The starting design is a 75-residue helical minibinder that lays its first helix across a helical surface of the target, a DNA binding stress protein from Gammaproteobacteria.

Target: MSDVVKKLSIIMADTYALYLKTQNYHWHVTGPQFKALHELFEMQYLQLAEAADQVAERLRIMGHKAPATFKEFEQLKKIKDGDSSLDANQMVIELAKDHDTLVKDLNQAMTLAQENNDEGTANLLSNRIEEHEKSRWMLNASRAK

Starting design: SPSEERRNLVLLLIILYAYKGKEENKEEAIELLREAGDALSPREIVDEVEREARANGFLGEDARRRLAAFREAVS

Computed backbone of the complex, before any changes:
């Protein structure tokens, strides 16, 4: 399995993990910002569901299976499961950090894709990086100061 | 401080309006600004969102249009 395919598989698992974690926090967030965070988390987990599909489809185009079971995700992911008992500020801090984890892995995969002249993968990765950076910015904008 | 918490909530609602387009977020932000009176500057908050979005490359056509509409509504 090529290094790019290995990186995309980890990214797939972490994208799906973050999708579930953001949805977890959408269901459980409380506090004075509840309604706004509920909506922000919904917007972001919907974007992550679409992102997971795009990563999986890229793996298929490259001739590889995508990880697609909870067992595979648990073995591959770096993002820790969410804790529904956290307060809203802690939820936001964790999600922003997790977007940073994905940006780091996406940049590593980008370097490999560019070295192999794999423009299709590089284009996907560029769009994913921008979207994670935007999500992190929105999360950081919501934090109590 | 309660003033900073209200400011953060208004800022988040403006971002949601700009990027999701939900009118209820705009209406709620305006109501919170009216309740705050002179404690919060609507222009300063909108300018902050637009400045940060532009600096990070996130200011697309829809966001720009909605921020302009919000700025007009609070003028």
């Amino acid at each position: 399995m090529s290094d790019v395919v290995k990186k995309l598989s980890i990214i797939m698992a972490d994208t799906y993990a973050l999708y579930l974690k953001t949805q977890n926090y959408h269901w459980h967030v409380t506090g004075p910002q509840f309604k706004a965070l509920h909506e922000l988390f919904e917007m972001q987990y919907l974007q992550l569901a679409e992102a997971a599909d795009q990563v999986a489809e890229r793996l298929r185009i490259m001739g590889h299976k995508a990880p697609a079971t909870f067992k595979e995700f648990e073995q591959l992911k770096k993002i820790k499961d969410g804790d529904s008992s956290l307060d809203a500020n802690q939820m936001v801090i964790e999600l922003a950090k997790d977007h940073d984890t994905l940006v780091k892995d996406l940049n590593q995969a980008m370097t490999l894709a560019q070295e192999n002249n794999d423009e299709g993968t590089a284009n996907l990765l560029s769009n994913r990086i921008e979207e994670h950076e935007k999500s992190r910015w929105m999360l950081n904008a919501s934090r109590a100061k | 401080s309660p003033s900073e918490e209200r400011r953060n909530l208004v800022l988040l609602l403006i971002i949601l309006y700009a990027y999701k387009g939900k009118e209820e977020n705009k209406e709620e932000a305006i109501e919170l600004l009216r309740e705050a009176g002179d404690a919060l500057s609507p222009r300063e908050i909108v300018d902050e969102v637009e400045r940060e979005a532009r600096a990070n490359g996130f200011l697309g056509e829809d966001a720009r249009r909605r921020l302009a509409a919000f700025r007009e509504a609070v003028s």

All structures and binding effects here are inferred by computation, not observed in experiments.

On binder helix 1, Leu12 and Leu16 rest on the target stretch from Ala36 to Leu40, while Ile15 and Tyr19 meet target Trp137 and Met138. Binder Glu52 and Ala53 on helix 3, and Phe58 in the following loop, gather around the same tryptophan. Binder Lys20, Lys22 and Asn25 face an acidic patch formed by target Glu39 and Glu42. Every mutation is made in the binder, on the best design so far.

## Variant 1

Assume N8A+V46A is introduced. Is binding predicted to change? Yes, it is predicted to drop sharply. On helix 1, Ala8 cannot make Asn8's hydrogen bond to the backbone of target Arg143. Binder Val46 has no lasting target contact, so trimming it may loosen the packing of helix 3. Either mutation could be responsible, and the starting design stays.

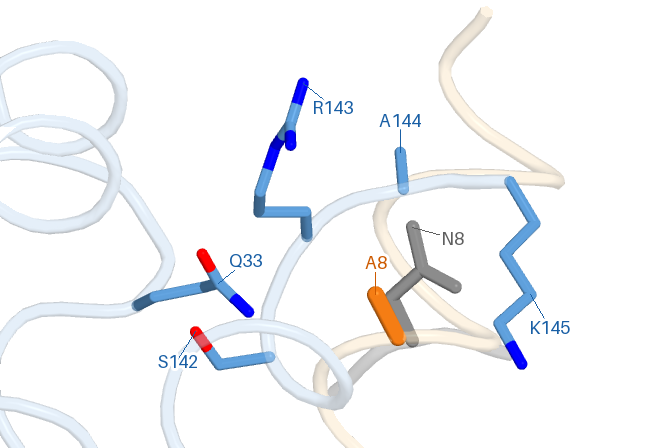
N8A beside target Gln33, Arg143 and Ala144, with the old side chain gray, the new one orange and target residues blue. Here and below, any dashes link polar atoms that lie close in one sampled model; the text goes by what most predictions agree on, which may be fewer bonds.

## Variant 2

What is the expected binding outcome of K22R+G57H? Likely much impaired, so neither loop mutation is kept. Arg22 preserves the salt bridge to target Glu39 but loses the lysine's close fit against it. His57, like the glycine, only grazes target Glu130. These modest changes do not explain so large a loss.

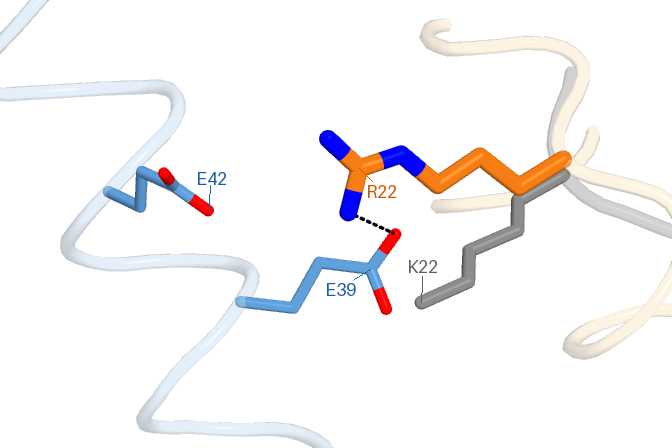
K22R with target Glu39 and Glu42.

## Variant 3

How would you describe the impact of K20V+N25Q on binding? Negligible, the prediction says, and the starting design stays. Val20 still leans on target Met43 but gives up the salt bridge to target Glu42. Gln25 keeps helix 2 hydrogen-bonded to target Glu39, although binder Lys22 lets go of that residue. Both salt bridges seem dispensable, perhaps because water competes for these charges.

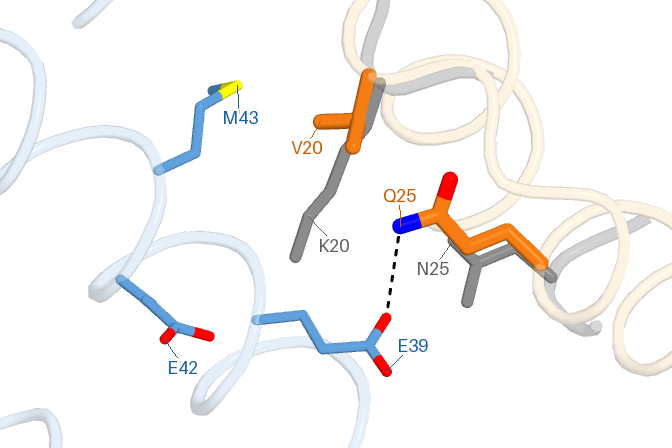
K20V+N25Q with target Glu39, Glu42 and Met43.

## Variant 4

Does Y19Q+F58I make a better or a worse binder? A far worse one is predicted, and it is set aside. Both original rings lie against target Lys134 and Trp137. The variant cannot be placed reliably, so its contacts are unknown, but glutamine and isoleucine probably cannot replace those broad aromatic surfaces.

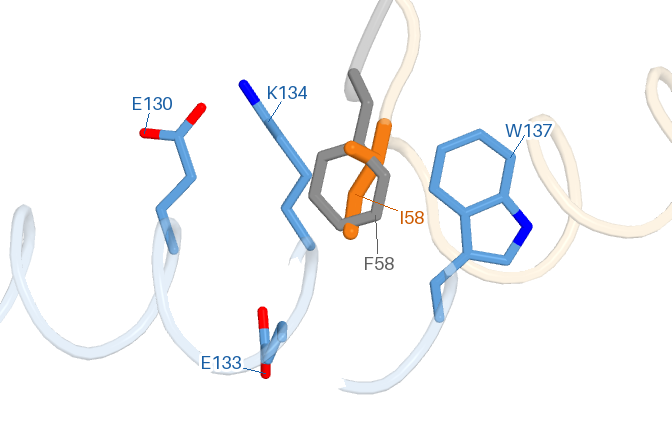
F58I with target Glu133, Lys134 and Trp137.

## Variant 5

What does N8L+L9F do to affinity? It lowers predicted affinity and is not kept. Leu8 exchanges a backbone hydrogen bond for packing against target Arg143 and Ala144, while Phe9 meets target Ala36 instead of Gln33. Binder Glu52 also loses its hydrogen bond to target Trp137, which suggests that the bulkier pair shifts the binder's seating.

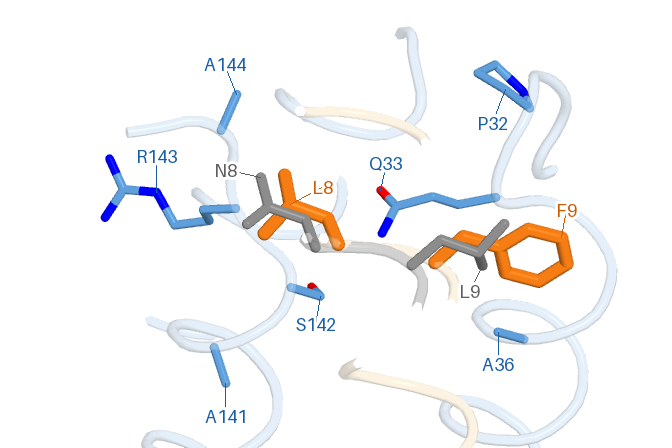
N8L+L9F with target Gln33, Ala36, Arg143 and Ala144.

## Variant 6

Suppose A53M+F58H is introduced. Is binding predicted to drop, hold or rise? It is predicted to drop steeply, with no dependable bound arrangement, and the pair is discarded. Binder Ala53 and Phe58 both adjoin target Trp137. Methionine may crowd that ring, and histidine offers it a smaller, more polar partner than phenylalanine.

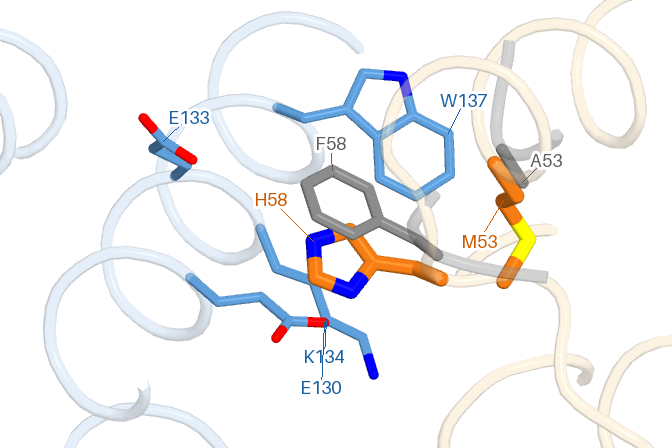
A53M+F58H laid onto the earlier design's pose, with target Glu133, Lys134 and Trp137.

## Variant 7

How is E52V+A53I expected to bind relative to the best design so far? Likely far more weakly, so it is rejected. No trustworthy complex emerges. Valine cannot supply Glu52's hydrogen bond to target Trp137, and isoleucine may not fit where Ala53 meets that ring. Adjacent beta-branched residues could also destabilize helix 3.

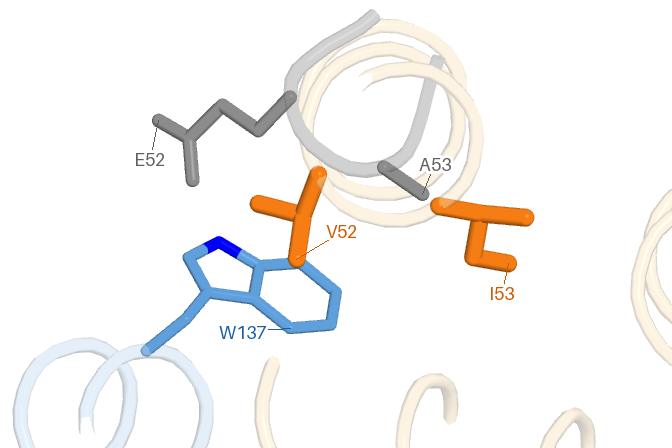
E52V+A53I laid onto the earlier design's pose, beside target Trp137.

## Variant 8

What impact does L9N+K20T have on binding? Little or none is predicted, so the starting design remains. Asn9 stays against target Gln33 and adds a hydrogen bond to the backbone of target Pro32. Thr20 retains contact with target Met43 without the lysine's salt bridge. Again, binder position 20 appears not to need a charge.

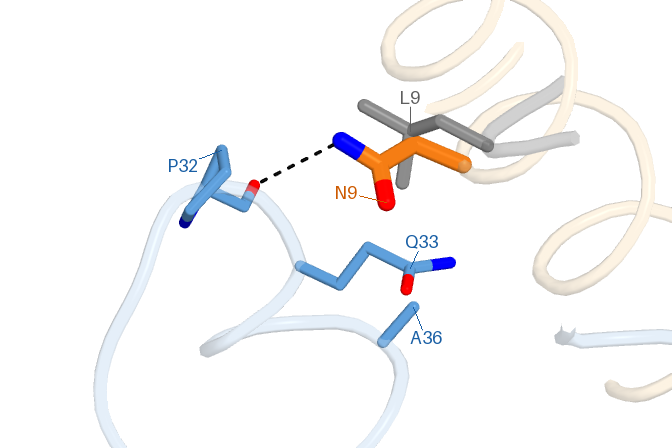
L9N with target Pro32, Gln33 and Ala36.

## Variant 9

Could you assess whether N8A+L9H gives a better or a worse binder? A better one, by prediction, and it becomes the best design so far. Ala8 nestles against target Arg143 in place of the hydrogen bond, and His9 lies on target Gln33. Binder Leu13 now reaches target Ala36, while binder Lys22 eases off target Glu39.

A small side chain beside a polar ring may let helix 1 settle more comfortably. Since N8A also appears in the first variant, its value seems to depend on what accompanies it.

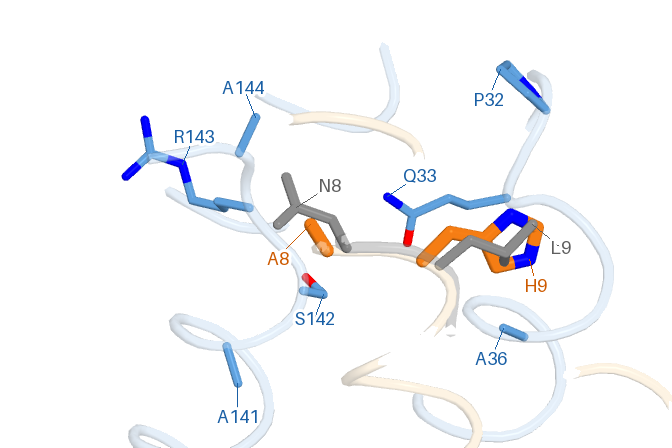
N8A+L9H with target Gln33, Ala36 and Arg143.

## Variant 10

What happens to affinity with H9L+K22P? Predicted affinity falls greatly, and the pair is dropped. Leu9 only skims target Gln33, and binder Ala8 and Leu12 lose their packing with target Arg143 and Leu37, respectively. Pro22 touches target Glu39 but may distort its own loop, so the loss cannot be assigned to removing histidine alone.

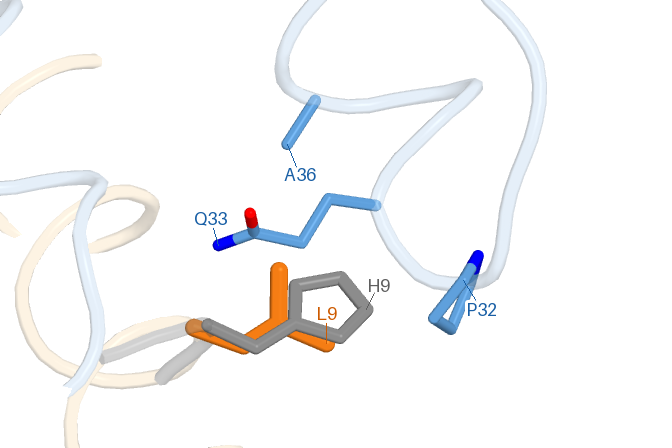
H9L with target Pro32, Gln33 and Ala36.

## Variant 11

Assume H9T+N25H is made. Which way is binding predicted to move? Down, so neither mutation is retained. Thr9 hydrogen-bonds to target Gln33, and His25 both bonds to and rests on target Glu39. However, binder Ala8, Leu16 and Tyr19 slip from target Arg143, Ala36 and Lys134, respectively. The local gains apparently do not repay the packing lost along helix 1.

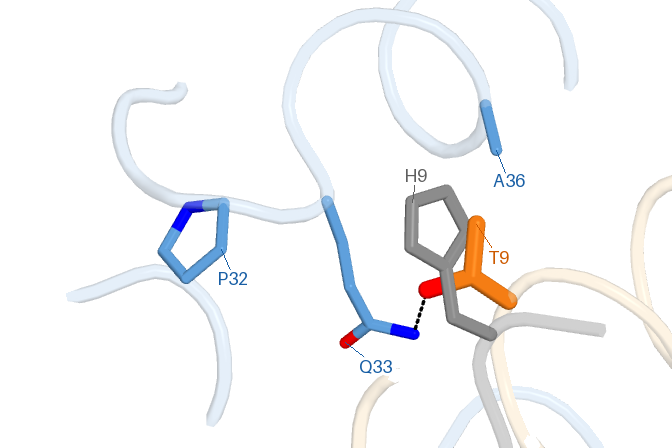
H9T with target Pro32, Gln33 and Ala36.

## Variant 12

What binding outcome is expected from E4Y+V49D? Likely severe impairment, with no credible docked position, and the variant is abandoned. Beforehand, binder Glu4 merely brushes the target's C-terminal end, and binder Val49 sits at the fringe of target Trp137. Aspartate may bury a charge in that hydrophobic neighborhood, though the tyrosine could also contribute.

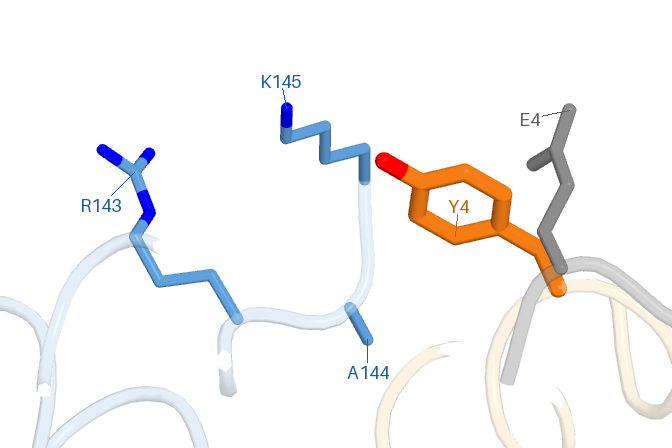
E4Y with target Arg143, Ala144 and Lys145.

## Variant 13

How would you describe the effect of E4Y+A8S on binding? Strongly negative, as modelled, so it is not adopted. Tyr4 hardly reaches target Lys145, leaving a large ring with little to do at the interface. Ser8 regains the hydrogen bond to the backbone of target Arg143. The contacts leave the size of the decline unexplained.

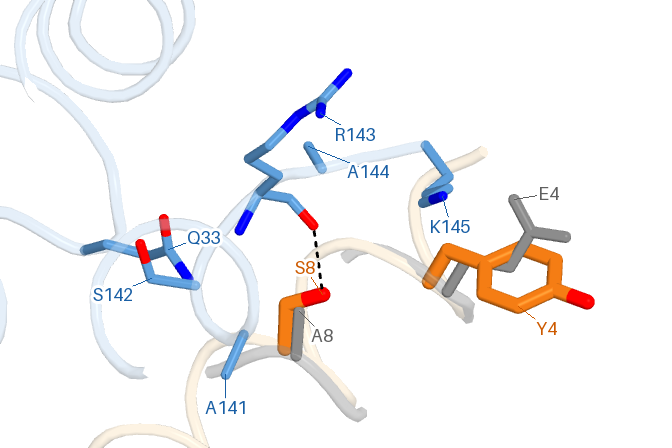
E4Y+A8S with target Arg143, Ala144 and Lys145.

## Variant 14

Would Y19W+A53L turn this into a better or a worse binder? A much worse one is predicted, with no well-defined binding position, and it is passed over. Binder Tyr19 fits against target Lys134, Trp137 and Met138, and binder Ala53 abuts the same tryptophan. Enlarging both plausibly overfills the space around it.

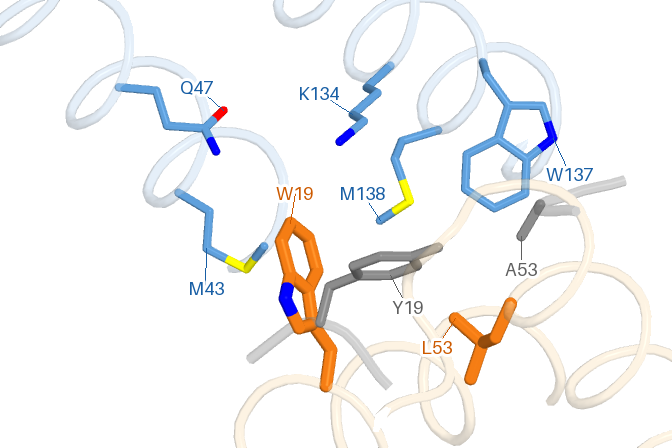
Y19W+A53L with target Met43, Lys134, Trp137 and Met138.

## Variant 15

Can you say what K22L+E52K does to affinity? It cuts computed affinity heavily and is not carried forward. Leu22 finds no stable target partner. In the best design so far, Glu52 hydrogen-bonds to target Trp137 and forms a salt bridge with target Lys145. Lys52 still touches the ring but loses both polar interactions, and its charge may repel the target lysine.

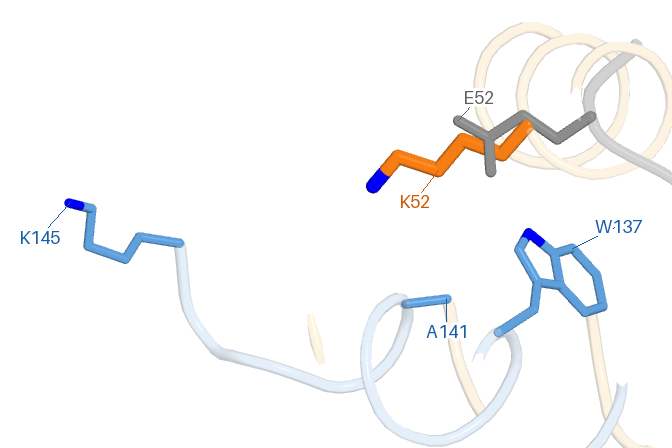
E52K with target Trp137, Ala141 and Lys145.

## Variant 16

Suppose H9N+V10I is introduced. Is binding predicted to change? Yes, a large drop is predicted, so both are left behind. Asn9 remains against target Gln33, and Ile10, like the valine, has no regular target contact. Binder Ala8 leaves target Arg143, and binder Glu52 loses its hydrogen bond to target Trp137. Asn9 is tolerated in the eighth variant, so the cause may be its different neighbors or the loss of histidine.

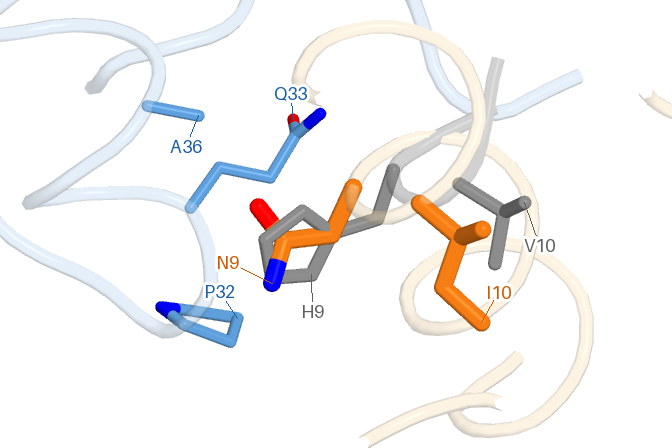
H9N+V10I with target Pro32, Gln33 and Ala36.

## Variant 17

What is the expected binding outcome of L11K+K20N? Likely improved, and both mutations join the best design so far. On helix 1, Lys11 keeps leucine's contact with target Ala141, presumably through its hydrocarbon stem, while Asn20 only lightly touches target Glu39 and Met43. Binder Val49 now closes against target Trp137. That tighter fit may explain the gain, but neither mutation can be credited separately.

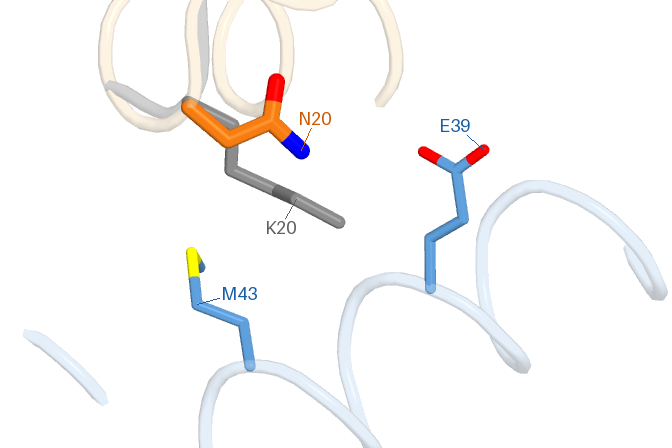
K20N with target Glu39 and Met43.

## Variant 18

How would you judge the impact of A8L+E28D on binding? Negative, according to the prediction, so the pair is declined. Leu8 extends to target Ala144 as well as Arg143, and Asp28 on helix 2 keeps the salt bridge to target Lys35. Despite new contacts elsewhere, binder Val49 withdraws from target Trp137. As in the fifth variant, bulk at position 8 may disturb the fit farther away.

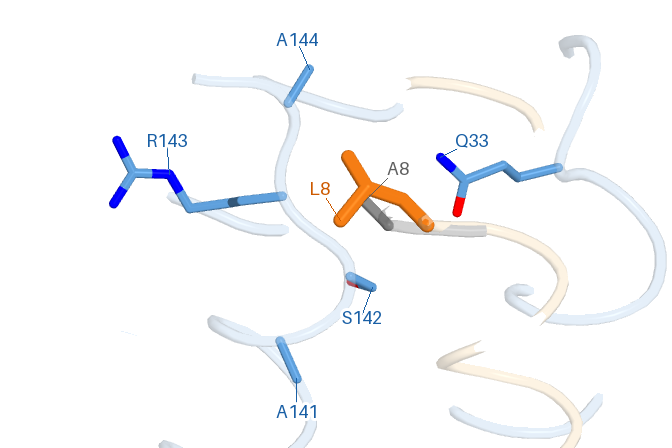
A8L with target Gln33, Arg143 and Ala144.

## Variant 19

Is the binder better or worse with H9Y+I15Y? Far worse in the prediction, which yields no convincing complex, so neither is kept. Binder Ile15 sits directly on target Trp137 and Met138, where a long phenol ring probably lacks room. Replacing His9 may also upset the contact with target Gln33.

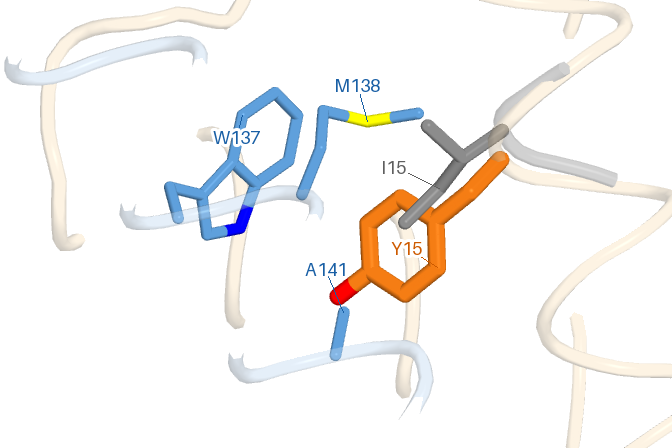
I15Y with target Trp137, Met138 and Ala141.

## What the target favors

The best design overall carries N8A+L9H+L11K+K20N. It has a confidently modelled interface and is predicted to bind far better than the start.

Final design: SPSEERRAHVKLLIILYAYNGKEENKEEAIELLREAGDALSPREIVDEVEREARANGFLGEDARRRLAAFREAVS

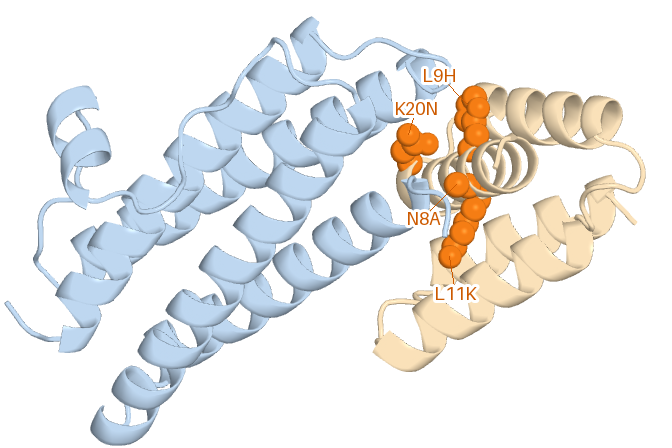
The final complex, with the target pale blue, the binder pale orange and side chains that differ from the start as orange spheres.

The predictions favor a close-fitting, largely hydrophobic cradle around target Trp137. The binder builds it from aliphatic Ile15 and Val49, aromatic Tyr19 and Phe58, a small Ala53, and Glu52 as a hydrogen-bond acceptor. Binder Leu12, Leu13 and Leu16 cover a second nonpolar patch at target Ala36, Leu37 and Leu40.

At the edges, the favored binder pairs a small Ala8 against target Arg143 with His9 against target Gln33, and places Lys11 over target Ala141. Binder Asn25 and Glu28 supply polar partners for target Glu39 and Lys35, while binder position 20 can be neutral.

The predictions argue against adding bulk at binder positions 8, 15 or 53, replacing the rings at 19 and 58, putting a charge at 49, or giving up the glutamate at 52. Because the mutations come in pairs, each of these preferences is an inference. Overall, preserving the packing along helix 1 and around target Trp137 appears to matter more than adding hydrogen bonds at the rim.